# Substitutions in a minibinder against a GIY-YIG nuclease family protein

The target is a GIY-YIG nuclease family protein from Rhodobacterales, and the sequence used may represent a single domain.

Target sequence: MALIGADPDHRHYGLFQLPCGHIIRRQYLRVERAAAGKHALGCEACREARYAEEAEVQGWTLEGPDTVGRPGYRSYRHRCGHLQNVSVGNMKHGDVDCSGCGQSWSSKPSFIYLFHIDLPTGPILKLGYSSNPRRRLRQQLGIAKTVSTRILRTVAMPTGHTAQCEEKAMHSYMSRMHPEMIVPKTVYGDAINTRTEIYSPAAQAILSAQLDDIAARVPDPDDPDDAPDDTSD

Starting minibinder, 74 residues: GDPNAGLSLEEQEIIYKEGLELMYELWLLYEYSLDGEERKEAFRIYNKALAAVDAENYAALYAVFPEQIKVINQ

Here is the predicted structure of the unmutated complex.
Amino acid sequence: MALIGADPDHRHYGLFQLPCGHIIRRQYLRVERAAAGKHALGCEACREARYAEEAEVQGWTLEGPDTVGRPGYRSYRHRCGHLQNVSVGNMKHGDVDCSGCGQSWSSKPSFIYLFHIDLPTGPILKLGYSSNPRRRLRQQLGIAKTVSTRILRTVAMPTGHTAQCEEKAMHSYMSRMHPEMIVPKTVYGDAINTRTEIYSPAAQAILSAQLDDIAARVPDPDDPDDAPDDTSD
Amino acid sequence: GDPNAGLSLEEQEIIYKEGLELMYELWLLYEYSLDGEERKEAFRIYNKALAAVDAENYAALYAVFPEQIKVINQ
């Protein structure tokens, strides 16, 4: 660590170059305490890089400082485009919901699921991701209890982020290559509480093959029942 | 009433700016001190200041740092 010069705005501060190559501004007293073994000095640039990585794990992008100036907060952008101030601790632990779209992004294990649902208008397949596929099917899709349902497949994913990425890639592929297999909202209406990723049963083999490819790249799960809820729509 | 009624707008701005700088120094103590009791105390004071900032209560923020914030040199 090398002193570069004094801070021109405050006589108790100096500018120091760290072994990582970054320059930090610190009180001289704090540097003395670090030499005495009472403090780490830390690097702000490396800290911001760490915060950016922690946000990416949660599906957010670090955009800059807190708009109010709070030291423990940053401004983050959700994948939906919404900008939000979040404490760095909450972001690290995934204790954040997007106030723009209402969806939660999590670093916790998650699952890509494929459901078969016998709606009154005909059978459909629902592709999505969730931390708890059985709870998603039984409680969150709004399906009448008289409607027959079953889980065709789940694929364990290391995080909700990776589950969302793969699930969106599957939908993108289906939209491009097999648009005729996508069931529009006008067909299923309010019978299921979801906006997208509804397919005809004819898509089952294609979707299953894509799920097999994903599973080959990640470990298969144990039972998903105990995970906190996280939903794709 | 208004918790800031006894403060001019200039005084509120000084308290706010200096309070945020002191909160930054407390955050550095919390992040980098090797003394667990020092980190705990720094975080406690930081959170008192944070609550005042979130409430826009500059009298309360000044009260967290009464000897460190110099409200307009009188």

The site on the target included a loop from Val68 to Gly72, another from Gly37 to Gly42, and the positively charged side chains of Arg26, Arg30, Arg33 and Arg47. The binder faced it mainly with its first two helices. All structures and binding outcomes here were computed, and none came from an experiment.

## Glu31His

Glu31His was predicted to bind more weakly than the starting design. The binder's Glu31, in helix 1, had formed a salt bridge with target Arg47 and a hydrogen bond with Tyr51. The variant had no reliable pose, but histidine is shorter and usually neutral, so it probably could not replace that charge pairing.

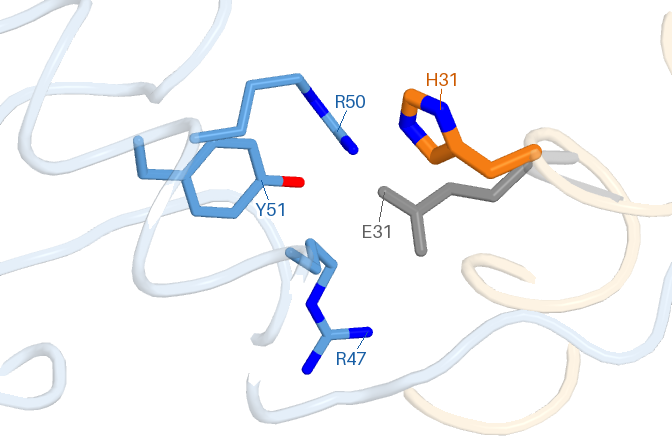
Glu31His overlaid on the earlier pose near target Arg47, Arg50 and Tyr51, with the old side chain gray, the new one orange and target residues blue. Each close-up shows one of several predicted models, with close polar atoms joined by dashes; only those that persist from model to model count as bonds in the text.

## Trp27Ile

With Trp27Ile, predicted affinity fell sharply. Trp27 in the binder's first helix had rested against target Pro71, Gly72 and Val88, and the model could not place the variant with confidence. Isoleucine is also hydrophobic, but it likely lacked the broad, flat surface needed to cover that patch.

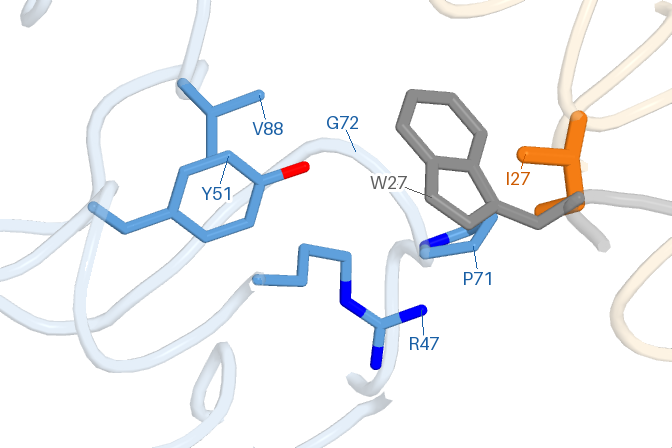
Trp27Ile with target Arg47, Tyr51, Pro71, Gly72 and Val88.

## Val53Phe/Val71Leu

Val53Phe/Val71Leu outperformed the starting design in silico. In binder helix 2, Val53 had only grazed target Val68 and Arg70, whereas the larger phenylalanine packed against both. Position 71, in helix 3, made no lasting target contact with either side chain, and binder Leu29 lost its packing on target Arg30. The added reach at 53 was the more plausible source of the gain, though the substitutions arrived together. Both were carried forward in the best design so far.

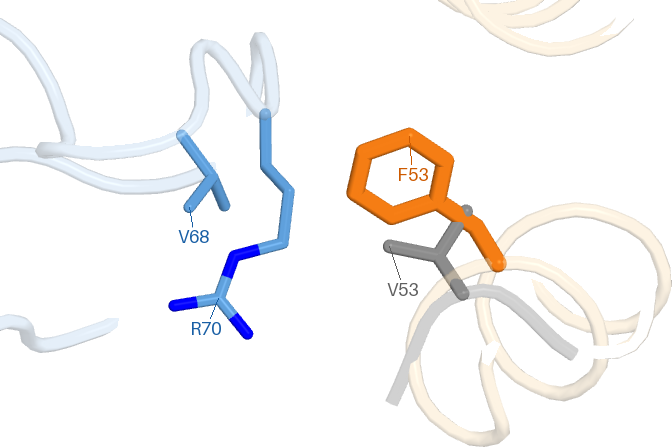
Val53Phe beside target Val68 and Arg70.

## Met23Phe/Trp27Tyr

By the model, Met23Phe/Trp27Tyr was much less likely to bind than the best design so far, and its pose was uncertain. Both original helix 1 residues had lain against target Pro71. A rigid ring may fit poorly where flexible methionine sat, and tyrosine covers less area than tryptophan, but the two effects could not be separated.

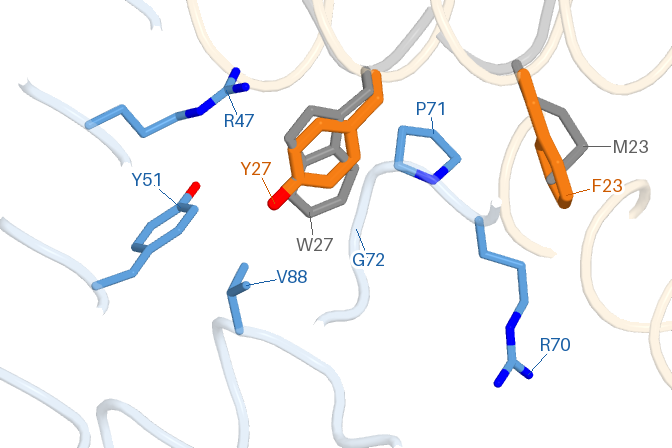
Met23Phe/Trp27Tyr with target Arg47, Tyr51, Arg70, Pro71, Gly72 and Val88.

## Leu29Ile

Leu29Ile left predicted affinity about the same and was not kept. In the best design so far, this helix 1 leucine leaned on target His39, while isoleucine leaned on Arg30. The similarly sized side chains apparently traded one contact for another of comparable value.

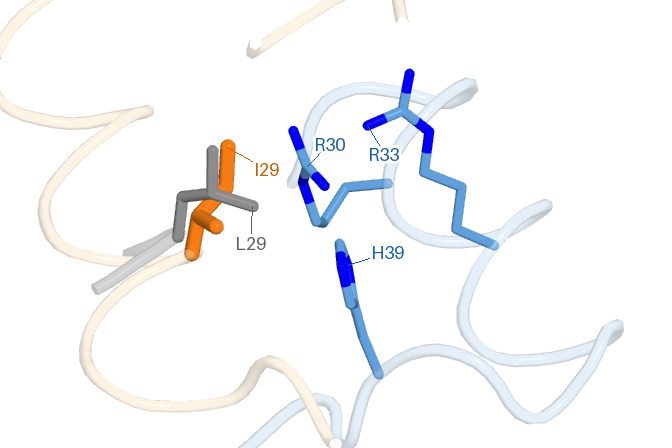
Leu29Ile near target Arg30, Arg33 and His39.

## Met23Ser

Met23Ser was predicted to bind far more weakly, with no dependable pose. Serine is small and polar, and presumably could not reproduce methionine's nonpolar contact with the ring of target Pro71. This design showed that position 23 was sensitive even with Trp27 intact.

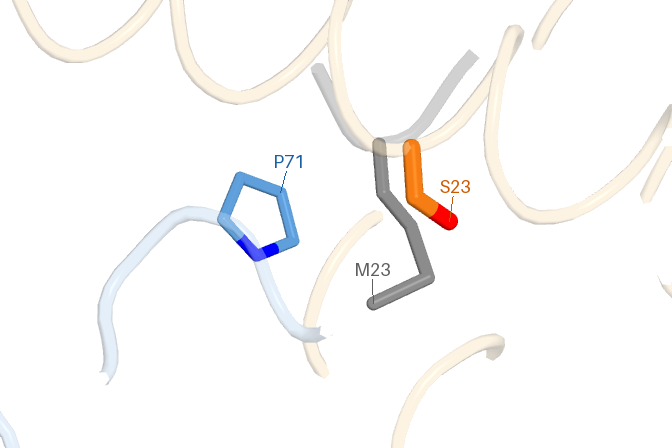
Met23Ser next to target Pro71.

## Tyr24Val/Glu31Arg

Tyr24Val/Glu31Arg underperformed by a wide margin in silico and could not be positioned reliably. Binder Tyr24, in helix 1, had hydrogen-bonded to target Glu44 and packed on Pro71, contacts that short valine might not reach. Arginine at 31 would put a positive charge where glutamate had paired with target Arg47. Repulsion there would fit the histidine result, although either substitution could have contributed.

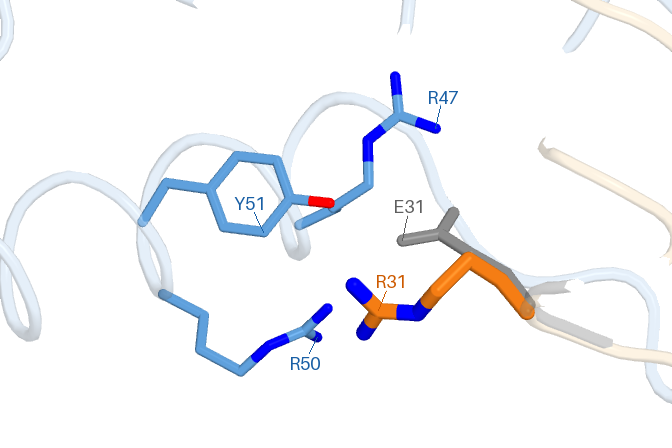
Glu31Arg overlaid on the earlier pose near target Arg47, Arg50 and Tyr51.

## Tyr24Lys

Tyr24Lys was predicted to bind about as tightly as the best design so far, which stayed in place. Lysine kept the packing on target Pro71, probably through its long hydrocarbon segment, but lost the hydrogen bond to Glu44. Binder Tyr16 also lost its hydrogen bond to the backbone of target Val68. Neither bond seemed essential, and position 24 did not require an aromatic ring.

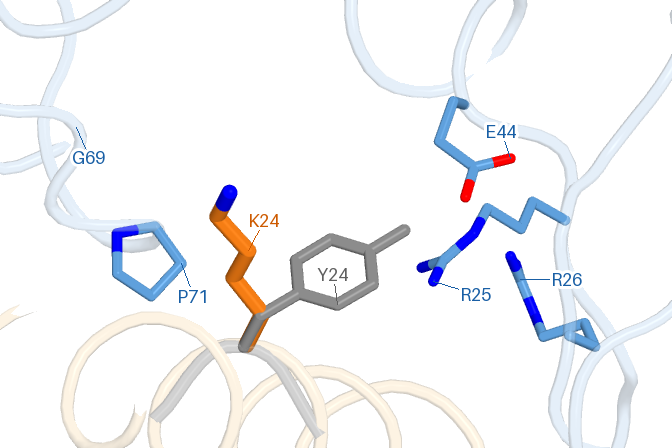
Tyr24Lys with target Arg25, Arg26, Glu44, Gly69 and Pro71.

## Phe53Leu

Predicted affinity fell with Phe53Leu. Leucine still packed on target Arg70 but no longer on Val68. Together with the slight contact made by the original valine, this suggested that position 53 benefited from a side chain large enough to span both residues.

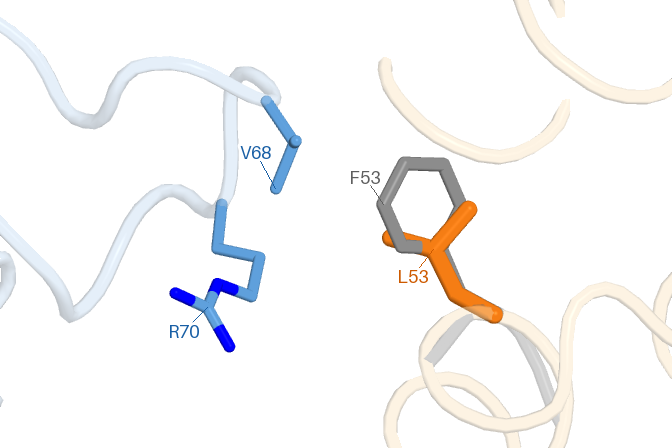
Phe53Leu beside target Val68 and Arg70.

## Tyr32Asp

Tyr32Asp was predicted to bind more tightly and became the best design so far. At the end of binder helix 1, tyrosine had packed along target Ala40, Leu41 and Gly42. Aspartate gave up the packing on Leu41 and Gly42 but kept that on Ala40, along with the hydrogen bond between their backbones. It added salt bridges to target Arg26 and Arg47 and a hydrogen bond to the Gly42 backbone.

Elsewhere, binder Glu31 gained packing on Arg47, while Tyr16 lost its hydrogen bond to target Val68. A compact negative group evidently suited this arginine-flanked spot better than an aromatic ring.

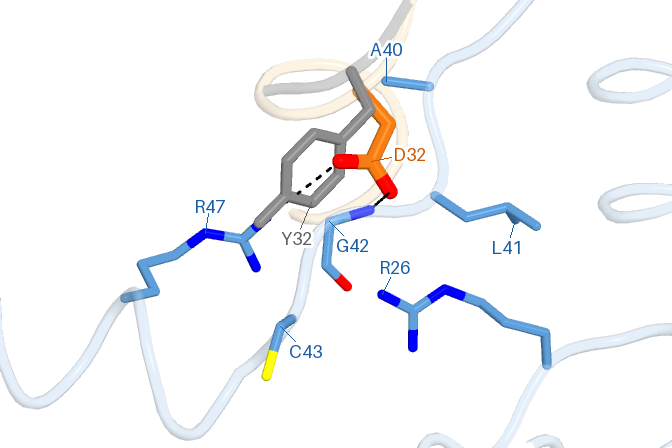
Tyr32Asp among target Arg26, Ala40, Leu41, Gly42, Cys43 and Arg47.

## Trp27Phe/Leu28Asp

Trp27Phe/Leu28Asp was far less likely to bind, by the model, and gave no trustworthy pose. Phenylalanine offered a smaller ring to the target's Pro71 patch, while aspartate replaced a helix 1 leucine that by then packed on target Arg26. Neither substitution was isolated, but every design that replaced Trp27 had shown a large predicted loss.

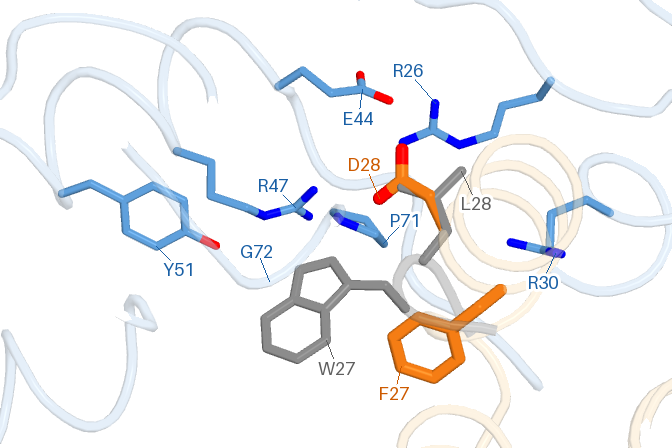
Trp27Phe/Leu28Asp overlaid on the earlier pose with target Arg26, Arg30, Glu44, Arg47, Tyr51, Pro71 and Gly72.

## Glu21Phe

Glu21Phe made little difference in silico and was not retained. This helix 1 glutamate had no persistent contact with the target, and phenylalanine only brushed target Tyr13. The position probably lay too near the edge of the interface for added bulk to help.

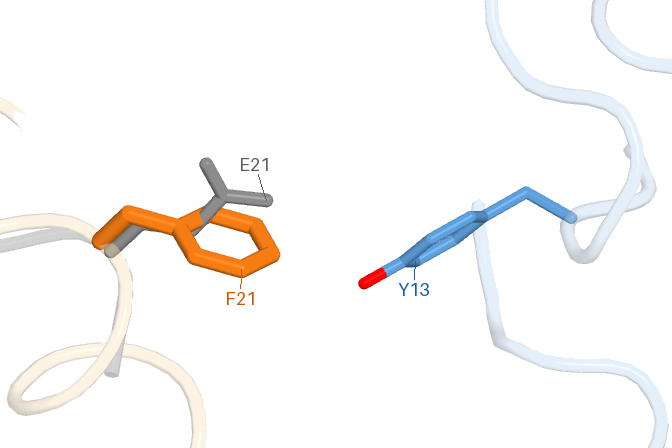
Glu21Phe near target Tyr13.

## Glu25Ala/Leu29Ile

Glu25Ala/Leu29Ile lowered predicted affinity. Binder Glu25, in helix 1, had made a hydrogen bond to target Tyr13 and a salt bridge to Arg30, and alanine kept neither. Ile29 exchanged packing on target His39 for a faint touch on Arg30, and binder Leu28 and Asp32 lost their contacts with target Arg26. Because Leu29Ile alone had been neutral, albeit before Asp32 was introduced, removing the glutamate was the likelier cause.

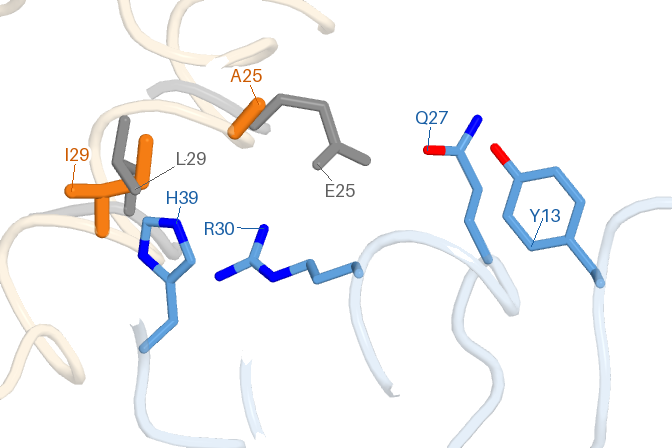
Glu25Ala/Leu29Ile with target Tyr13, Gln27, Arg30 and His39.

## Tyr16Arg

Predicted affinity rose with Tyr16Arg, which was carried forward. Both the old and the new side chain at this helix 1 position only skimmed target Val68, and binder Leu50 lost its packing on target Tyr73. The contacts did not explain the gain.

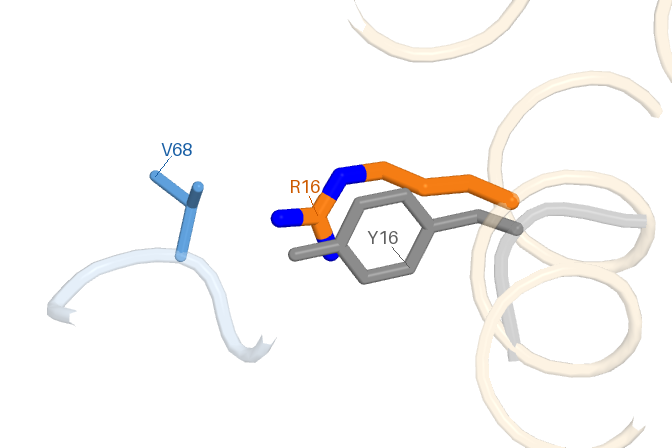
Tyr16Arg near target Val68.

## Asp54Val

Asp54Val was predicted to bind much more weakly, and its placement was uncertain. The binder's Asp54, in helix 2, had formed a salt bridge with target Arg70. Uncharged valine could not make that pairing, which suggested that the neighboring nonpolar contacts with Arg70 were not enough on their own.

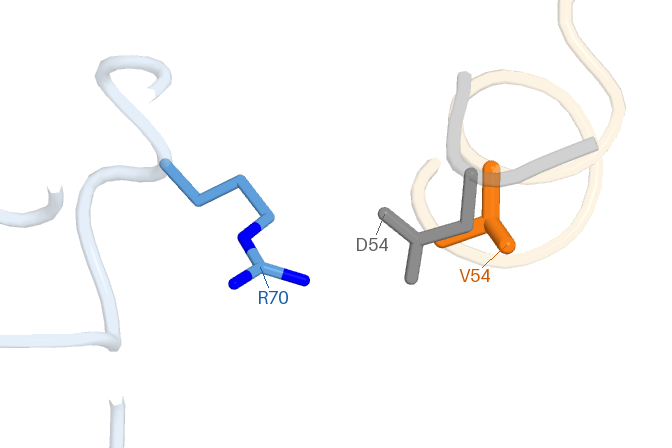
Asp54Val overlaid on the earlier pose beside target Arg70.

## The final design

The best design overall combined Tyr16Arg, Tyr32Asp, Val53Phe and Val71Leu. It far outperformed the starting design in silico, and its interface was predicted with confidence.

Final sequence: GDPNAGLSLEEQEIIRKEGLELMYELWLLYEDSLDGEERKEAFRIYNKALAAFDAENYAALYAVFPEQIKLINQ

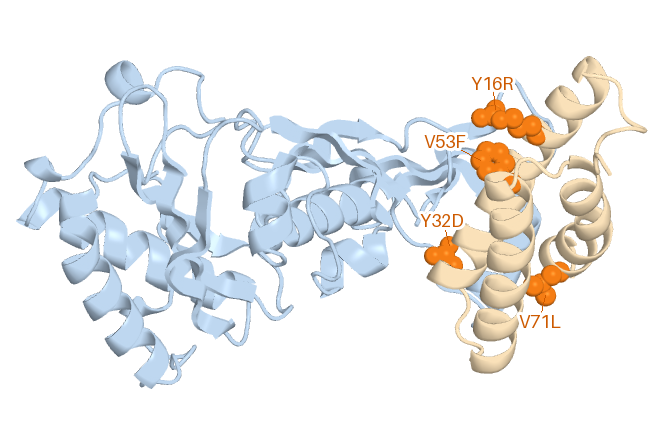
The final complex, with the target pale blue, the binder pale orange and side chains that differ from the start shown as orange spheres.

## What this target wants from a binder

The predictions favored close nonpolar packing on the target's Val68 to Gly72 loop. Binder Met23 and Trp27 covered Pro71, and Phe53 spanned Val68 and Arg70. Tyr46 and Leu50 also lay against this loop, but were never varied.

They also favored acidic side chains facing the target's arginines: binder Glu31 at Arg47, Asp32 between Arg26 and Arg47, and Asp54 at Arg70. Glu25, hydrogen-bonded to target Tyr13, probably helped too. Binder positions 21, 24 and 29 tolerated phenylalanine, lysine and isoleucine respectively, while arginine at 16 was preferred for no evident structural reason.

By the model, the changes to avoid were smaller side chains at 23, 27 or 53 and loss of the negative charge at 31 or 54.